Client: My target is a DUF3768 domain-containing protein from Alphaproteobacteria: MLTTATPAGADARLEQIARLNDRTRLGLDRSARVVITRNCLERLAEAEGAPEETIVLQARLMAAFRHCTFSEDSPERDFAAIEFLGRKVWMKIDYYDAAMEFGSEDPADASITTRVMTILLPEDY

The starting binder is a nanobody: QLQLVESGGGLVQAGGSMRLSCAASRNISSAVVGWHRQAPGKQRELVAKILKSSAVYADSVKGRFTISRDNTKNTVYLQMNSLKVEDTAVYYCAAFFFIGEPEYWGQGTQVTVSS

Modelled complex:
């Protein structure tokens, strides 16, 4: 019988971060900020040929990301790329402190972290 | 707080290949990292950018250039194949951690493609 040592603290911390990111992506974290860039809104509205309310379009984008897949190089589930209305759209979750002046000191600690989910086109960087 | 150092530039004949490296002084796995270039008398232009496994390219380099990253080395690469004289420029690495925040830039590395 072997005792197998794993980096349980690192794996548990990573999964805690990923679960908190899931809550943000699924719309279950009321303290999170969801941002869609103006360029992303404008380009997607053009693609539909009719204007939509910003909230409706944002809700459709969040629904599209609800079931997205994550690559292994996004183990925190903090980034996804989808195709939406013929365009590549990115979602990125960033971790800020409560004042939103700096990055969070501990993304696994929701009490000191404000998550900002940004929906954007790659050209917005 | 972040330093970016480009390397791998130099002189190459048209049709040749070259790989640029951008080494970061700290973890850039969550950053958008891009290569930009500036030819004499022209404005700086995007060549390629990457976030995680998602990459985008300028039309002028699609099919010839490949951006990649090795997060264990905090390094991003630009593999440049089928080089043209028009690819001659100073190539800059840039990193962006948060949208709307200041970006970080390297000092640049010269790439010269001779005919």
């Amino acid at each position: 019988m072997l005792t197998t040592a794993t980096p349980a603290g690192a794996d548990a911390r990573l999964e805690q971060i990923a679960r908190l990111n899931d809550r943000t992506r699924l719309g279950l974290d009321r303290s999170a900020r969801v941002v869609i860039t103006r360029n992303c809104l404008e380009r997607l509205a053009e693609a539909e040929g009719a204007p939509e309310e910003t909230i409706v379009l944002q809700a459709r984008l969040m629904a599209a990301f609800r079931h997205c897949t994550f690559s292994e190089d996004s183990p925190e589930r903090d980034f996804a790329a989808i195709e939406f209305l013929g365009r590549k759209v990115w979602m990125k979750i960033d971790y800020y402190d409560a004042a939103m002046e700096f990055g969070s000191e501990d993304p696994a600690d929701a009490s000191i972290t404000t998550r900002v989910m940004t929906i954007l086109l790659p050209e917005d960087y | 707080q972040l330093q970016l150092v480009e390397s791998g530039g130099g002189l190459v004949q048209a049709g040749g290949s070259m790989r640029l490296s951008c080494a970061a002084s700290r973890n850039i796995s969550s950053a958008v990292v891009g290569w930009h270039r500036q030819a004499p008398g022209k404005q700086r232009e995007l060549v390629a950018k990457i976030l995680k496994s998602s990459a985008v390219y300028a039309d002028s380099v699609k099919g010839r250039f490949t951006i990649s990253r090795d997060n264990t080395k905090n390094t991003v690469y630009l593999q440049m194949n089928s080089l043209k004289v028009e690819d001659t420029a100073v190539y800059y690495c840039a990193a962006f951690f948060f949208i709307g925040e200041p970006e970080y830039w390297g000092q640049g590395t010269q790439v010269t493609v001779s005919s």

Where does it sit?

Consultant: On strands carrying the target's F79, K88, W90, K92 and L120, flanked by an acidic loop with D73, E76 and D78, and by P122 and Y125 at the chain's end. The binder mainly uses its CDR2 and CDR3 loops. Numbering is sequential along each chain. Every structure and outcome here is computed, and none is measured.

Client: The first step is S53->G in CDR2, where the serine only grazes the target's S71 and D73. How does binding shift, if at all?

Consultant: Predicted binding shifts upward, so this becomes the parent, the design that further mutations build on. G53 just brushes the target's D73, so contacts don't explain the gain. Glycine may let the loop turn more comfortably.

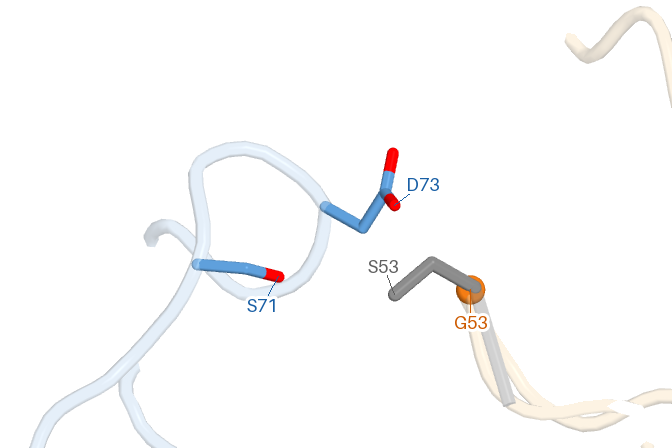
S53->G beside target S71 and D73, with the old side chain in gray, the new one in orange and target residues in blue. These views use one predicted model apiece and draw its polar contacts as dashes; the discussion ignores those that don't recur across predictions.

Client: Binder L51 rests against the target's F79, W90 and K92, while G53 skims D73. Does L51->G with G53->L cost us anything?

Consultant: Yes, a lot of predicted binding is lost, and the parent stays. The variant has no reliable placement on the target. Stripping a hydrophobic side chain from 51 or crowding the turn at 53 could each be responsible.

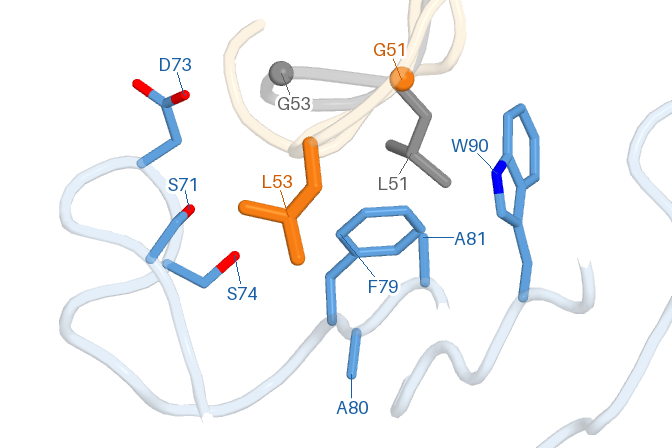
L51->G and G53->L laid onto the parent's pose, near target S71, D73, F79 and W90.

Client: S30 in CDR1 lightly touches the target's K92. If S30->N went in, would the complex be more or less stable?

Consultant: About equally stable in the prediction, so it isn't carried forward. N30 makes a backbone hydrogen bond to the target's K92, while binder K52 loses its bond to the backbone of target D73. The two may cancel.

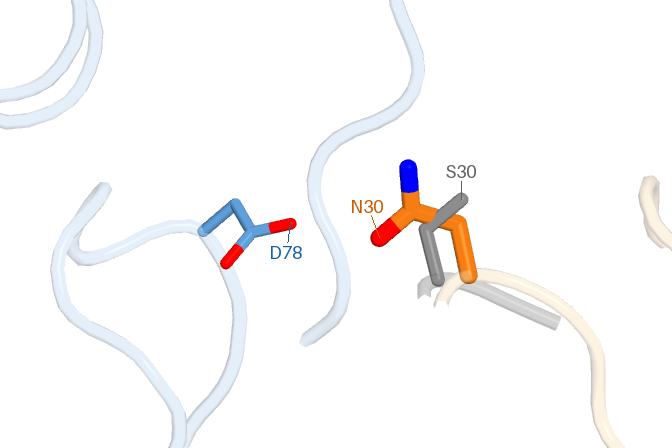
S30->N with target D78.

Client: I only have budget for variants that improve binding. Does G53->F, at the glycine grazing the target's D73, qualify?

Consultant: It doesn't; predicted binding drops sharply, and no dependable complex emerges. This mutation comes alone, so position 53 is implicated directly. A large ring probably doesn't fit a turn that favors glycine over even serine.

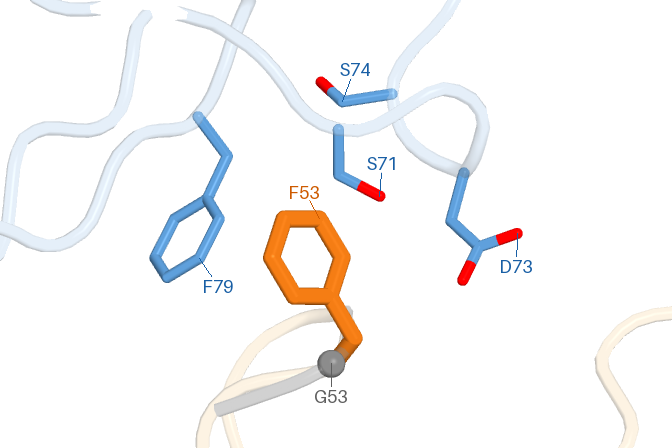
G53->F among target S71, D73, S74 and F79.

Client: K49 in CDR2 lies against the target's W90 and hydrogen-bonds to the backbone of its P122 and Y125. Give me a call on K49->F: keep, cut, or indifferent?

Consultant: Cut; modelled binding is far worse, with no trustworthy pose. Lysine's amino group can donate hydrogen bonds to backbone oxygens, and phenylalanine's ring cannot. That likely releases the hold on the target's tail.

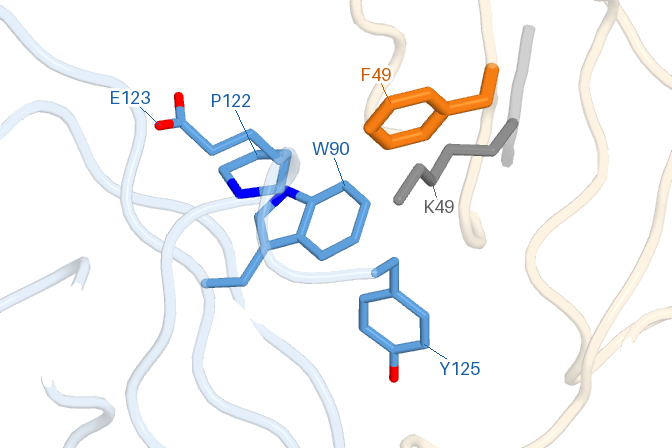
K49->F with target W90, P122, E123 and Y125.

Client: V56 in CDR2 contacts the target's P122, and I99 in CDR3 covers its T118, L120 and Y125. How does binding shift with V56->A plus I99->Q?

Consultant: It is predicted to shift far downward, and the new contacts can't be placed with confidence. One hydrophobic side chain shrinks and another turns polar, so lost packing is plausible, though I can't divide the blame.

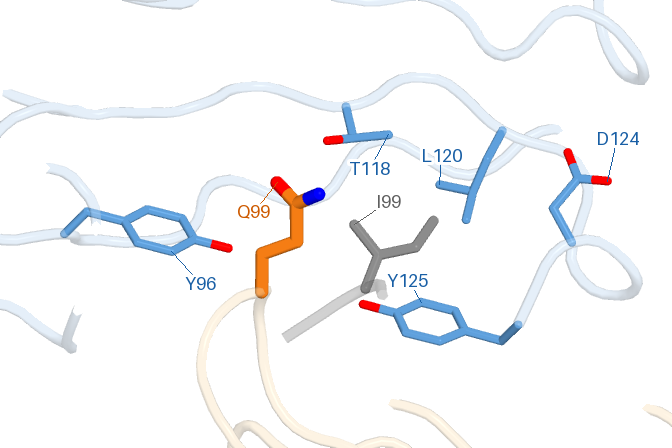
I99->Q laid onto the parent's pose, near target T118, L120 and Y125.

Client: K52 in CDR2 forms salt bridges with the target's E76 and D78, leans on D73 and F79, and bonds to the D73 backbone. F96 in CDR3 meets target Y125. Does K52->R with F96->G cost us anything?

Consultant: No cost; predicted binding holds, and the parent is unchanged. R52 keeps the packing and the bridge to target D78, and hydrogen-bonds to S74, but lacks the links to E76 and the D73 backbone. G96 hardly reaches target Y125, which binder L51 now contacts. The retained charge seems to suit the acidic loop, although one mutation could be masking the other.

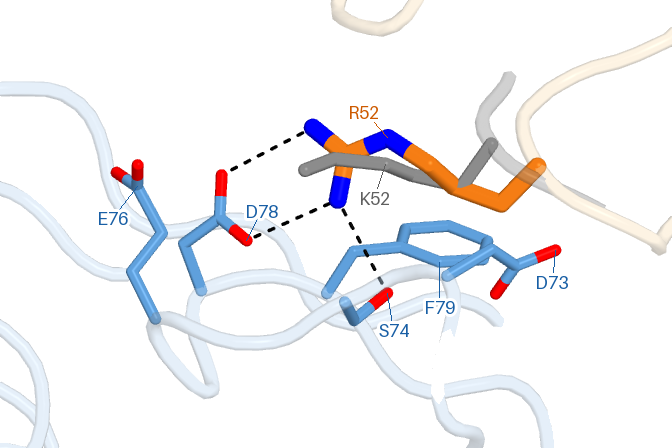
K52->R beside target D73, S74, E76, D78 and F79.

Client: S54 in CDR2 sits against the target's F79 and W90 and hydrogen-bonds to K88 and W90. Would S54->F make the complex more or less stable?

Consultant: Much less stable, as computed, with no convincing bound arrangement. Phenylalanine removes the hydroxyl and adds bulk in what is probably a tight spot.

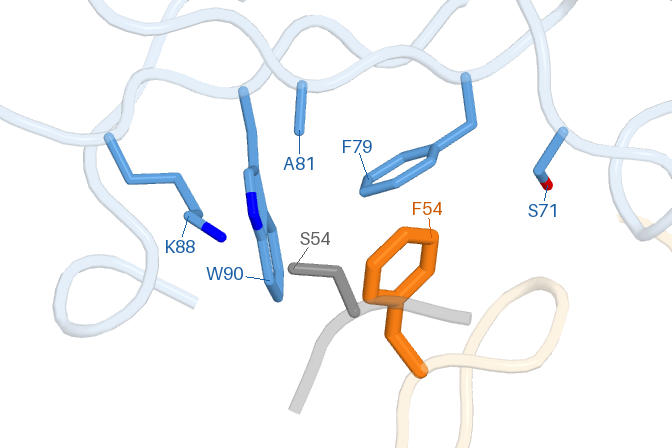
S54->F among target F79, A81, K88 and W90.

Client: Back to binder F96, which lies on the target's Y125. Does F96->W qualify for my budget?

Consultant: It doesn't; predicted binding is flat. W96 still rests on target Y125, and binder L51 gains contact there too. Together with the earlier glycine variant, this suggests that size at 96 matters little.

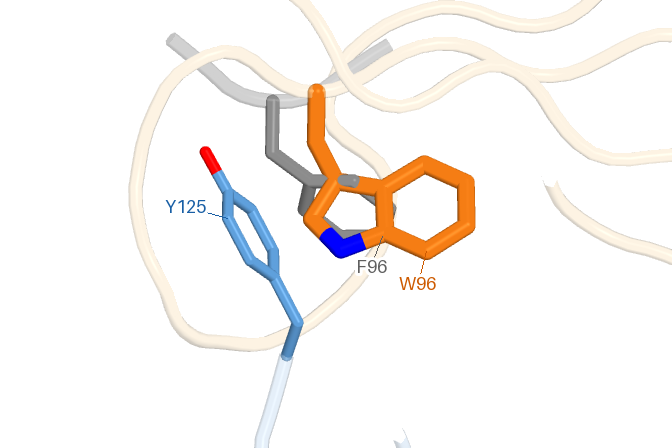
F96->W with target Y125.

Client: I28 in CDR1 has no lasting target contact, and binder L51 presses on the target's F79, W90 and K92. Your call on I28->V with L51->I?

Consultant: Keep; predicted binding improves greatly, and this is the new parent. V28 still makes no steady contact, and I51 has the same partners as leucine. Binder K52 trades its bond to the target's D73 backbone for a backbone hydrogen bond to S71 and contact with S74. Binder F97 adds a backbone hydrogen bond to target Y125. Isoleucine branches nearer the backbone and may seat CDR2 better, but V28 could contribute indirectly, so the credit belongs to the pair.

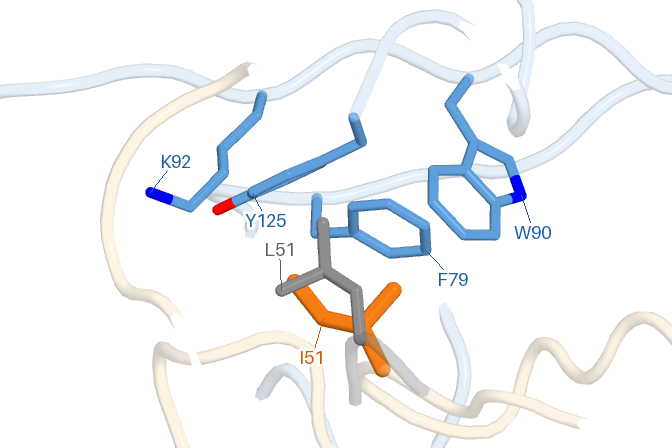
L51->I with target F79, W90, K92 and Y125.

Client: In this parent, S30 brushes the target's K92 and Y125, and binder S54 touches target F79 and W90, hydrogen-bonding to the latter. How does binding shift with S30->V and S54->I?

Consultant: Steeply downward, by prediction. V30 makes only glancing contacts, while I54 keeps the packing without the hydrogen bond. Binder A55 loses its backbone bond to target K88, V56 leaves target P122, and F97 loses its bond to target Y125. Bulk at 54 may lift the neighboring residues away, though V30 may share the blame.

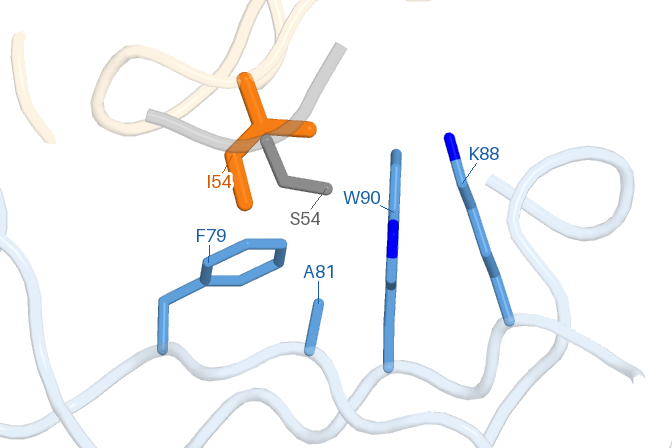
S54->I among target F79, A81, K88 and W90.

Client: Binder I51 and S54 both lie against the target's F79 and W90, with I51 also reaching K92. Does I51->Y plus S54->Y cost us anything?

Consultant: Yes, the expected loss of binding is large, and the variant settles into no credible pose. Aromatic target residues don't automatically welcome more rings, and there is probably too little room for these two.

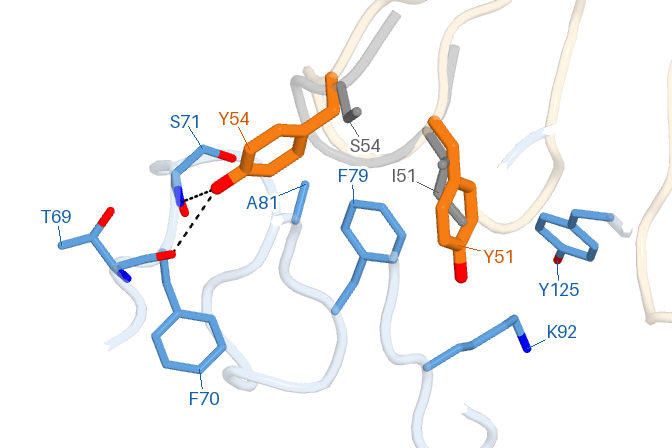
I51->Y and S54->Y near target S71, F79, A81, K92 and Y125.

Client: Suppose S54->F goes alone into the current parent, replacing the serine that contacts target F79 and bonds to W90. More or less stable?

Consultant: Less stable, the prediction says. F54 lies on the target's F79 and A81 and no longer engages W90. Binder F98 picks up target Y96, but A55 and V56 again lose target K88 and P122. This single mutation supports the idea that a large residue at 54 displaces its neighbors.

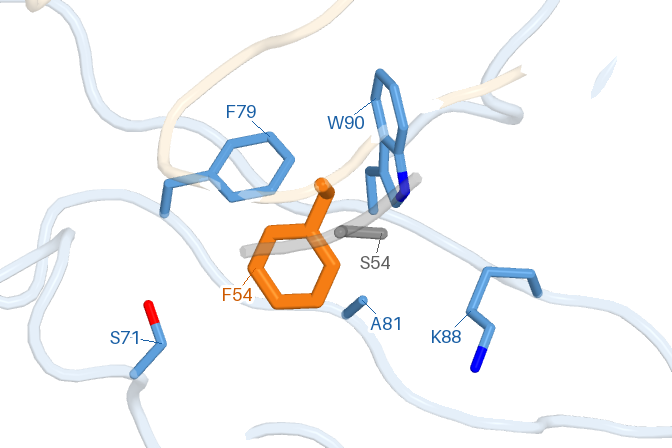
S54->F with target S71, F79, A81, K88 and W90.

Client: Binder I51 contacts the target's F79, W90 and K92, and I99 covers target T118, L120 and Y125. Does I51->L with I99->H earn a place in the budget?

Consultant: It doesn't; computed binding falls a long way. L51 lacks the contact with target K92. H99 moves to the target's D94 and Y96, hydrogen-bonding to Y96, while binder F98 takes over at L120 and Y125. Binder K52 and F97 lose their backbone bonds to target S71 and K92, respectively. Polar histidine may suit the hydrophobic patch poorly, but this step also undoes half of an earlier favorable pair.

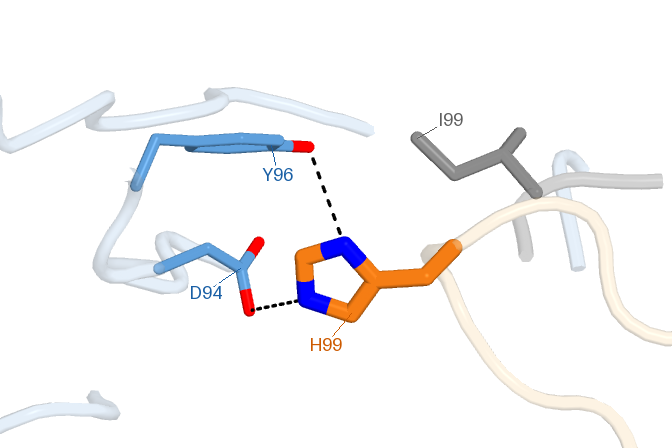
I99->H near target D94 and Y96, with the parent laid onto the variant's pose.

Client: Binder S30 skims the target's K92 and Y125, and G53 skims its S71 and D73. S30->D with G53->T: keep, cut, or indifferent?

Consultant: Cut; predicted binding worsens severely. D30 puts a negative charge near the target's E76 and D78, and binder K52 loses both salt bridges and its bond to target S71. T53 makes the same faint contacts as glycine. Repulsion is a likely cause, and threonine may also strain the turn.

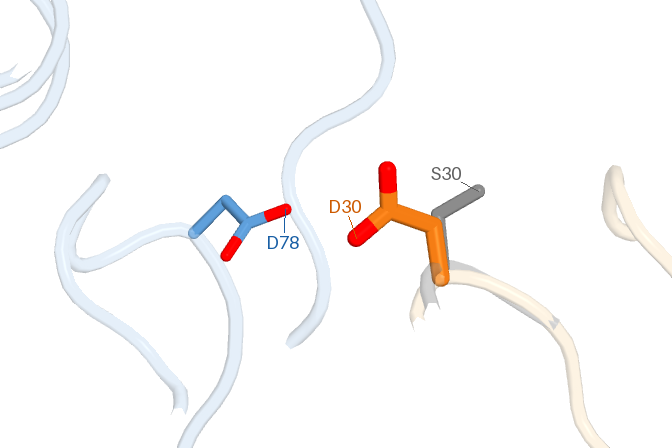
S30->D with target D78.

Client: G100 in CDR3 has no steady partner, and binder S54 sits on target F79 and W90. How does binding shift with S54->L and G100->I?

Consultant: It shifts downward in the prediction. I100 reaches the target's Y96, E101 and F102, and binder F98 and I99 gain contacts, though F96 leaves target Y125. L54 loses the hydrogen bond to target W90, and binder A55 and V56 lose their partners once more. The extra CDR3 packing apparently can't repay the losses in CDR2.

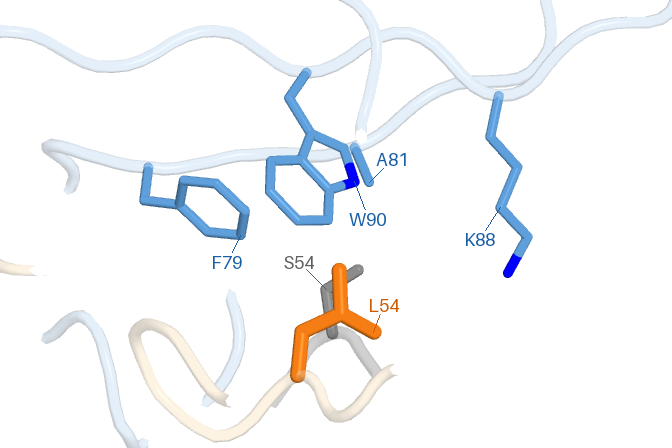
S54->L among target F79, A81, K88 and W90.

Client: Which design comes out best overall?

Consultant: The one carrying I28->V, L51->I and S53->G: QLQLVESGGGLVQAGGSMRLSCAASRNVSSAVVGWHRQAPGKQRELVAKIIKGSAVYADSVKGRFTISRDNTKNTVYLQMNSLKVEDTAVYYCAAFFFIGEPEYWGQGTQVTVSS

It is predicted to bind far better than the starting nanobody, with moderate confidence in the modelled interface.

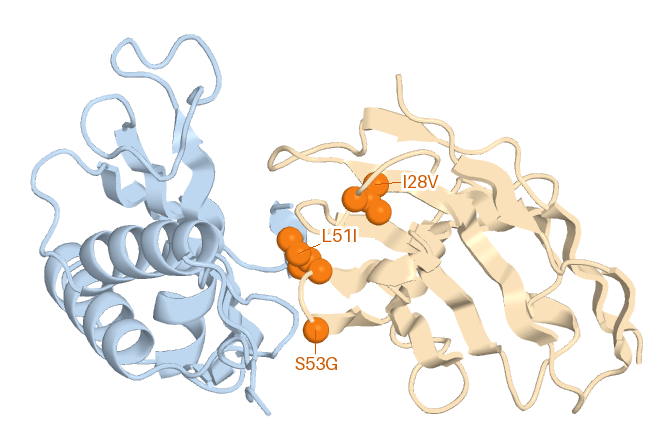
The final complex, with the target in pale blue, the binder in pale orange and the side chains changed by I28->V, L51->I and S53->G as orange spheres.

Client: So what does this target want from a binder?

Consultant: The predictions favor a compact CDR2 against the target's F79 and W90. That means an aliphatic residue at 51, with isoleucine doing best alongside V28, glycine at 53, and a small hydrogen-bonding serine at 54, which appears to keep binder A55 and V56 on target K88 and P122. They also favor lysine at 49 for the backbone of the target's tail, and a positive charge at 52 for its acidic loop.

Elsewhere, binder V32 rests on target W90 and Y125, the F97 backbone bonds to target K92 and Y125, and hydrophobic I99 covers target T118, L120 and Y125. Binder position 96 seems tolerant. The predictions argue against bulk at 53 or 54 and a ring at 49. Less certainly, because those mutations come in pairs, they also disfavor glycine or tyrosine at 51, a polar residue at 99 and an acidic one at 30.